User: The target is an F5/8 type C domain-containing protein from Bacteroidota.

Target sequence: MVVSNYGTEEKIVSDSTSIIQIKETMNGINWNEFHQVILSTDDHNWIEVGGSLIEDGLSSVYEENGQSFIINKPPSSIDHMTGILISYFNGDGKFKQENKYK

Starting minibinder: QLPPFNFSTNRPTAFRLGGFNALLRYMRDERGRPAFYLELIEPDDDDDPVASAYFYADGRLSESVARGNDAAREAIREFAARYGDPLAEVLRQ

Backbone model:
Amino acid sequence: MVVSNYGTEEKIVSDSTSIIQIKETMNGINWNEFHQVILSTDDHNWIEVGGSLIEDGLSSVYEENGQSFIINKPPSSIDHMTGILISYFNGDGKFKQENKYK
Amino acid sequence: QLPPFNFSTNRPTAFRLGGFNALLRYMRDERGRPAFYLELIEPDDDDDPVASAYFYADGRLSESVARGNDAAREAIREFAARYGDPLAEVLRQ
């Protein structure tokens, strides 16, 4: 389940989302501009990574059962954000173990 | 530079603003008025926001900034100047 936009929200709900699709989406974005990528299970359970490599930096937030948790330290790279999305897709919880959200 | 408008009443938006972690979400204030609520959080392990602001449909804002935190105040003011009107527009619809 992938949502990606550039100044416009676009929601794509797909059972065909894959690790390859996540990697291709993340690598295809020009991160010198602000972008967001969102994976959603439902309206109350989702994860977002985003921001830009310029000035203000990268960020992440997830929501579980309507409660939002923002990453304490900015993701260090686009690969870092890609790993967060893959962990969420796999449902293995590593993104929360390896990153502090509050 | 902050991005073009992409605000939603259904989902919070997380971004970086002036060196802070920023979270923007739709909510009702203490009096039940709908607003967009912005929190600024230091990117260390501090659990408390250093600043917050409510943005209302009439274009007004109500801010709370930690004493002496001029950077947080400036960040809120820059955000408000750029996005206050678009946020108000979303709330009016």

Advisor: All structures and effects here are computed predictions, with no experimental confirmation.

User: What do F5V and F15E do to the binder?

Advisor: The predicted effect is negative. Binder F5 only grazes target G7, but F15, on the first strand, rests against target F34. The variant has no reliable placement, perhaps because a charged glutamate suits that aromatic neighbor poorly.

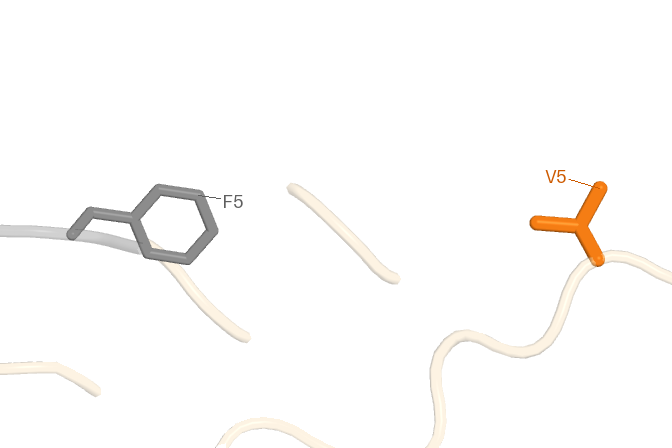
F5V overlaid on the earlier pose, with no target residue near enough to draw; close-ups show old side chains gray, new ones orange and target residues blue. Only one of the repeated predictions is pictured each time, with dashes for its possible hydrogen bonds; the text goes by what most predictions agree on, which may be fewer bonds.

User: What about F15W with D45E?

Advisor: This variant is predicted to bind more weakly and cannot be docked with confidence. Tryptophan may fit less well against target F34, though lengthening loop residue D45, near target N72 and K102, could also contribute.

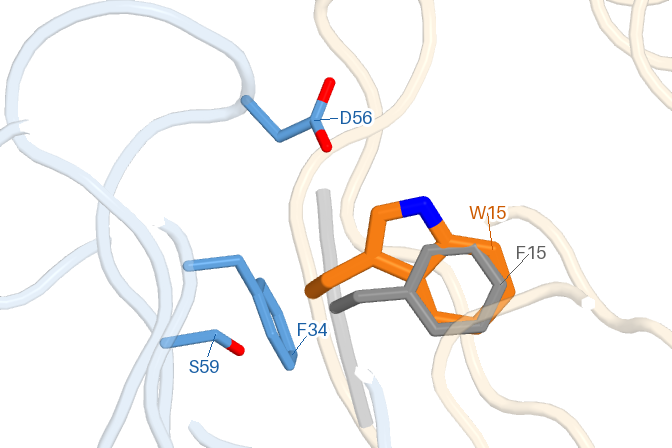
F15W with target F34, D56 and S59.

User: And P3L, N6H and N21Y?

Advisor: Their predicted effect is negative, and the pose becomes uncertain. Binder P3 and N6 make little or no contact, whereas N21, on the second strand, hydrogen-bonds to the backbone of target I71 and N72. Tyrosine probably cannot reproduce that small amide's geometry. The starting design remains the incumbent.

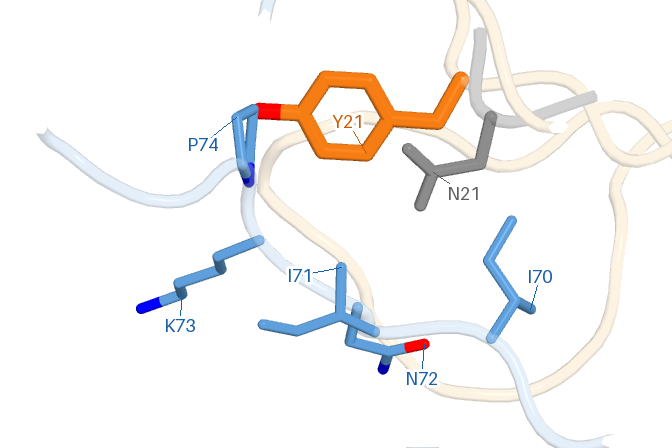
N21Y with target I70 through P74.

User: How does a round with S8N and P12A go?

Advisor: The predicted effect is strongly positive, making this the incumbent. Binder N8 now brushes target E9, and A12 lies against target W46 as proline did. Just beyond, binder T13 gains a hydrogen bond to target E48, and the A14 backbone gains one to target Q36. Removing proline's constraint may let the strand settle, although neither substitution is tested alone.

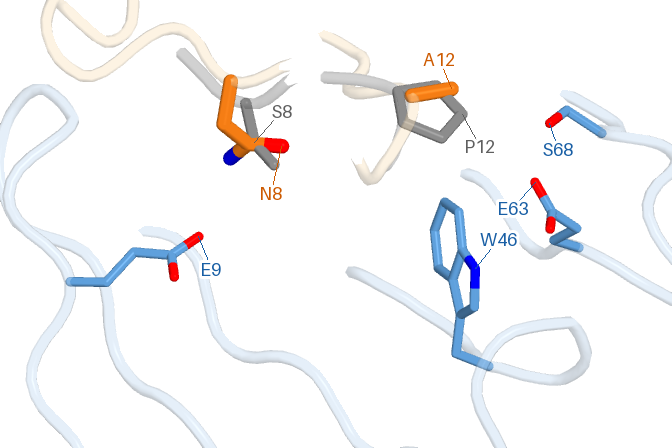
P12A and S8N with target E9, W46, E63 and S68.

User: What happens with R16N and N21K?

Advisor: Binding is predicted to be much weaker, with no dependable pose. Binder R16 stretches along target D56, G57, L58 and P74, a span asparagine is probably too short for. Lysine also replaces the N21 amide that bonds to the target backbone.

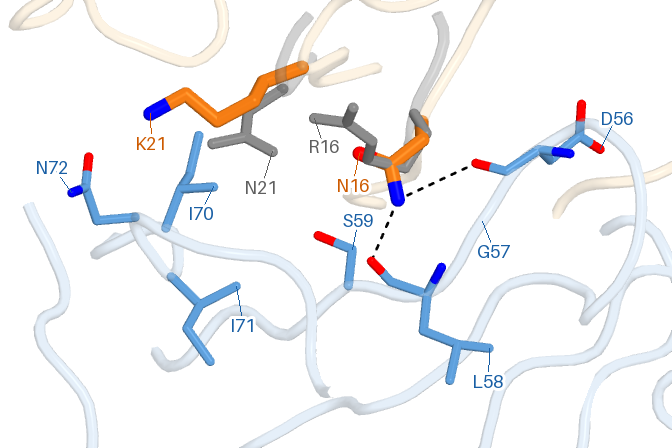
R16N and N21K with target D56 through S59 and I70 through N72.

User: How about N8D and D44N?

Advisor: The pair has a negative predicted effect. Binder N44 keeps the backbone hydrogen bonds to target N72 and the contact with K73, while D8 loses the faint touch on target E9. The contacts explain little, but both charge changes could hurt, adding an acid near E9 and removing one beside K73.

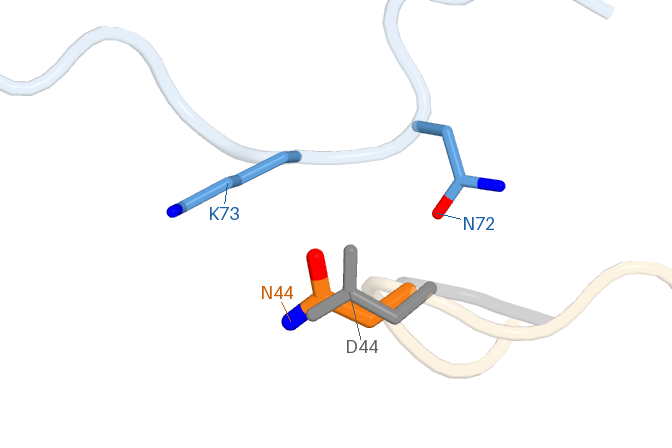
D44N with target N72 and K73.

User: What do A12M and L23F do?

Advisor: They are predicted to make binding far weaker, and the placement is unresolved. Binder A12 sits against target W46, and L23 skims target V61, S68 and I70. Both replacements are larger, so crowding is plausible.

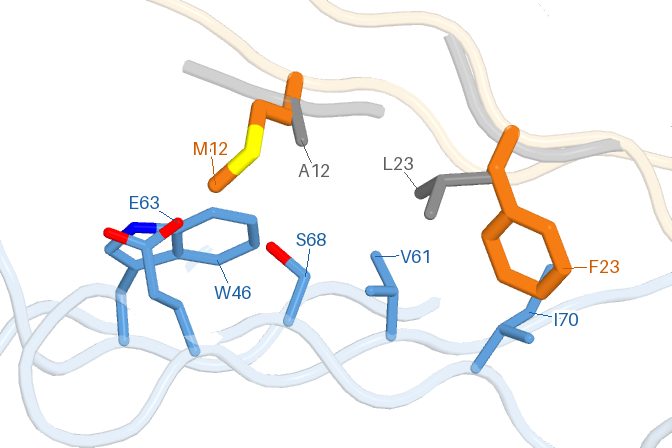
A12M and L23F overlaid on the earlier pose, with target W46, V61, E63, S68 and I70.

User: And Q1S with N21P?

Advisor: The predicted effect is strongly negative, with no trustworthy docking. Binder Q1 has no consistent contact, so suspicion falls on proline, which removes the amide bonding to target I71 and N72 and may distort the strand.

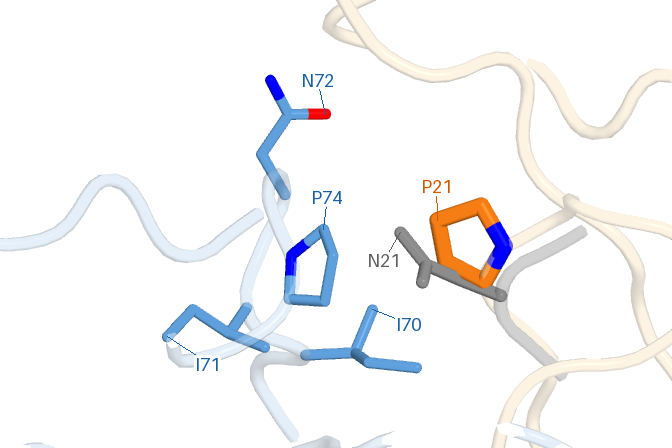
N21P with target I70, I71, N72 and P74.

User: What about P4R and A22R?

Advisor: This design is predicted to bind much more weakly and finds no clear pose. Binder P4 lightly meets target Y6 and G7, and A22 just reaches target I70. A long, charged arginine may be hard to accommodate, especially beside that hydrophobic isoleucine.

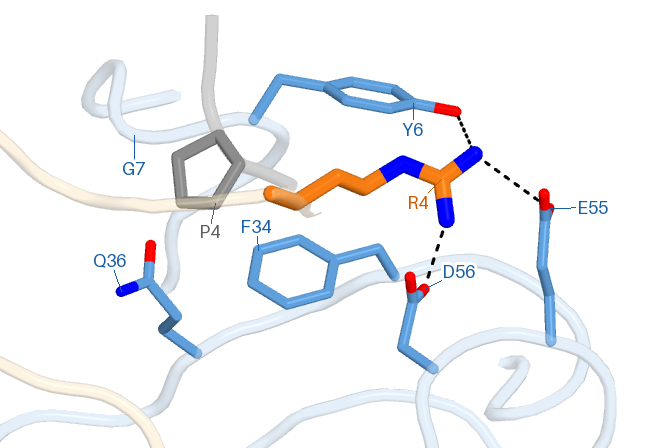
P4R with target Y6, G7, F34, Q36, E55 and D56.

User: How do F15L and D44T fare?

Advisor: Their predicted effect is negative. Binder L15 only grazes target F34, and the T13 and A14 hydrogen bonds to target Q36 and E48 disappear. T44 loses the target K73 contact and its backbone pairing with N72, though its backbone still bonds to N72 and K102. New contacts with target Y6 and K102 apparently do not compensate.

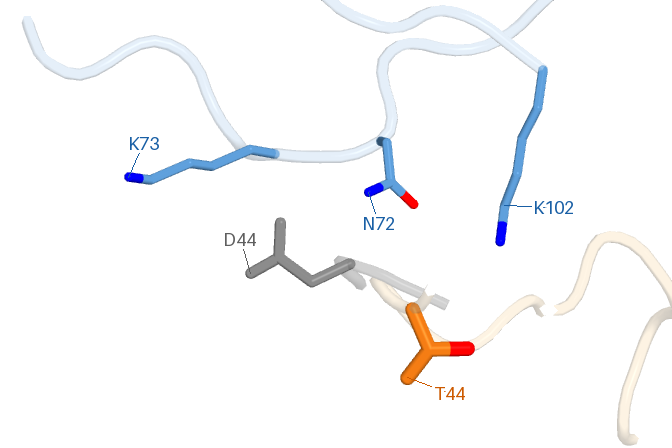
D44T with target N72, K73 and K102.

User: What comes of I41F and P43V?

Advisor: The variant is predicted to bind more tightly and becomes the incumbent. On the binder's third strand, I41 hardly reaches target I70 and K102, whereas F41 presses against both. V43 retains proline's contact with target P74. The ring plausibly fills spare room, though the substitutions are not separated. Binder R16 loses its contact with target L58, and D44 its contact with K73.

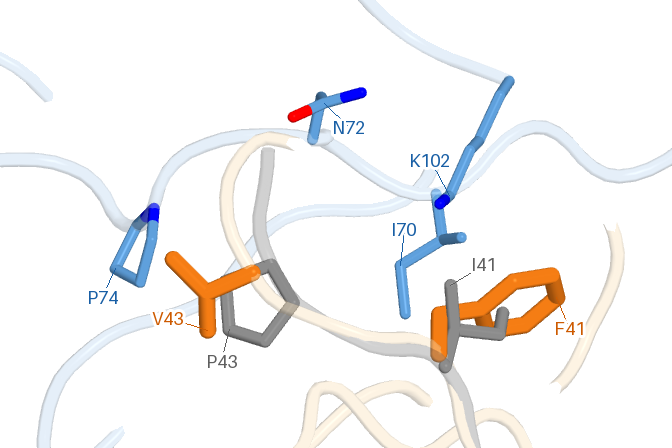
I41F and P43V with target I70, N72, P74 and K102.

User: And Q1G, F5V and D45S?

Advisor: Together they have a positive predicted effect and are carried forward. Binder G1 gives up a faint contact with target D56, V5 trades contact with target F34 for a brush with G7, and S45 preserves the backbone bonds to target N72 and K102. Binder R11 switches its salt bridge from target E9 to E10. These changes do not clearly explain the gain, but they suggest F15E was the problem in the first round.

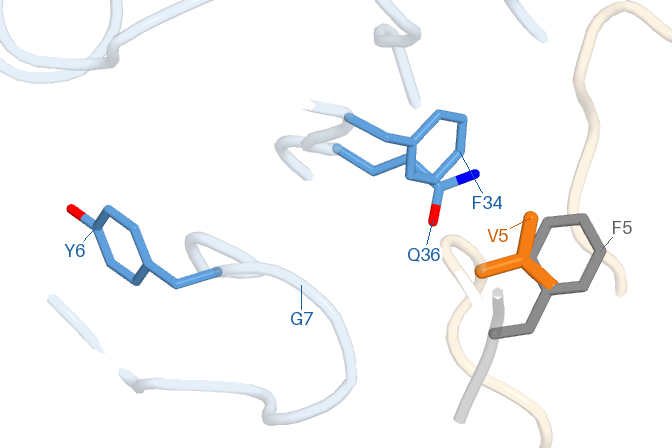
F5V with target Y6, G7, F34 and Q36.

User: What do R16V and E30P do?

Advisor: Weaker binding is predicted. Binder V16 still meets target D56 and G57 but misses L58 and P74, both of which arginine reaches in the incumbent. Binder position 30 stays off the interface, so lost reach is the likelier cause.

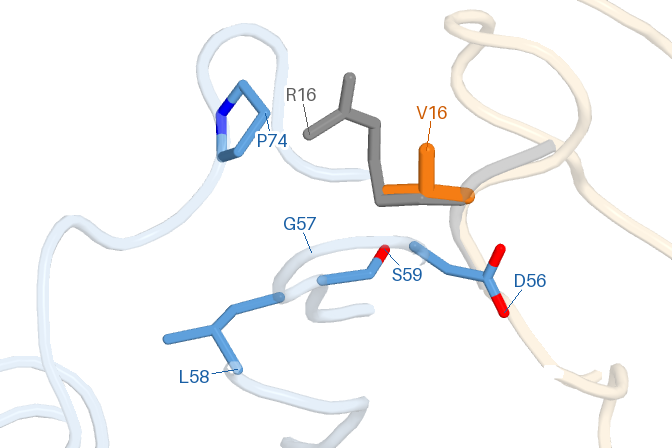
R16V with target D56 through S59 and P74.

User: How about P4R, V5L and T13S?

Advisor: The predicted effect is negative. Binder P4 rests on target F34, whereas R4 merely brushes target T8, and L5 adds only a light touch on target Y6. S13 keeps the hydrogen bond to target Q36 but loses E48, perhaps because threonine's methyl helps orient the hydroxyl.

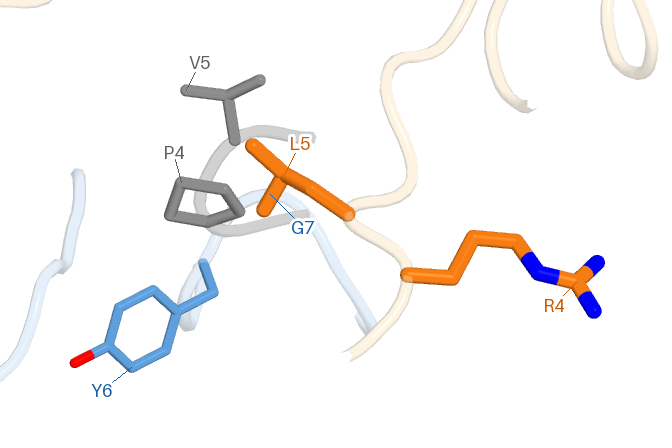
P4R and V5L with target Y6 and G7, the old binder overlaid on the new pose.

User: What happens with R11M and R16L?

Advisor: This pair is predicted to bind far more weakly. Binder M11 still lies against target I38 and W46 but cannot form the E10 salt bridge. L16 loses target L58 and brings no positive charge near D56. Backbone bonds from binder A14 to target Q36 and binder D44 to target N72 also vanish. Both arginines seem useful for combining length with charge.

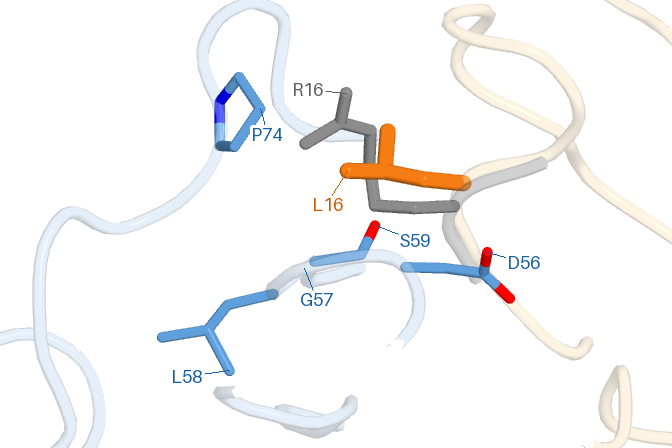
R16L with target D56 through S59 and P74.

User: And N6S with T13N?

Advisor: The predicted effect is negative, so the incumbent stays. Binder S6 touches target G7 instead of hydrogen-bonding to E10. N13, like serine, holds target Q36 but loses E48, and the binder's A14 backbone bond to Q36 goes too. Polarity alone seems insufficient at position 13.

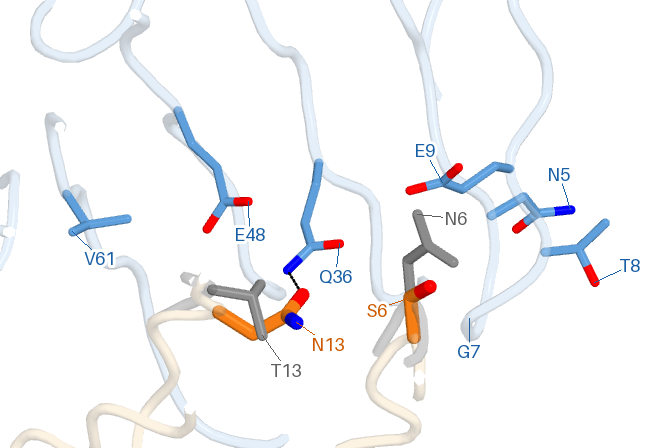
N6S and T13N with target N5, G7, T8, E9, Q36, E48 and V61.

User: Which design is best overall?

Advisor: The one carrying Q1G, F5V, S8N, P12A, I41F, P43V and D45S. It has a confidently modelled interface and is predicted to bind much more tightly than the start.

Its sequence: GLPPVNFNTNRATAFRLGGFNALLRYMRDERGRPAFYLELFEVDSDDDPVASAYFYADGRLSESVARGNDAAREAIREFAARYGDPLAEVLRQ

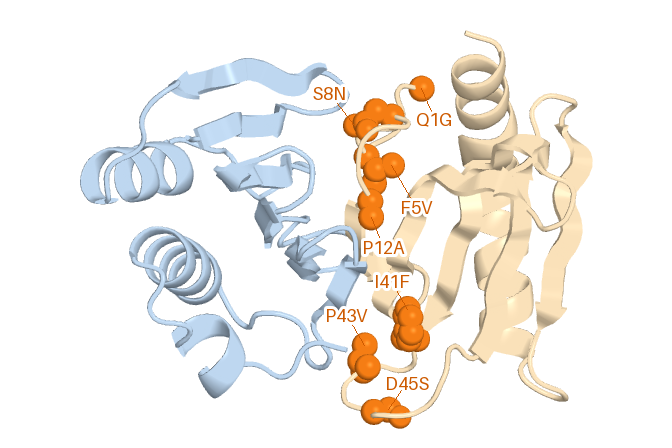
The final complex, with the target pale blue, the binder pale orange and side chains differing from the start as orange spheres.

User: What does this target want from a binder?

Advisor: Substitutions come in groups, so individual preferences are inferences. Along the binder's first strand and the loop before it, the predictions favor N6 and R11 to engage target E10, a small A12 against W46, T13 bonding to Q36 and E48, P4 and F15 against F34, and a long R16 spanning D56 to P74.

Further along, they favor the binder's N21 amide for the backbone of target I71 and N72, an aromatic F41 against I70 and K102, and V43 against P74. The binder's loop from 44 to 47 supplies backbone bonds to target N72 and K102, with D46 forming a salt bridge to K100.

The predictions argue against replacing binder F15 or N21, shortening R16, uncharging R11, exchanging T13 for serine or asparagine, and adding bulk at positions 12, 22 or 23.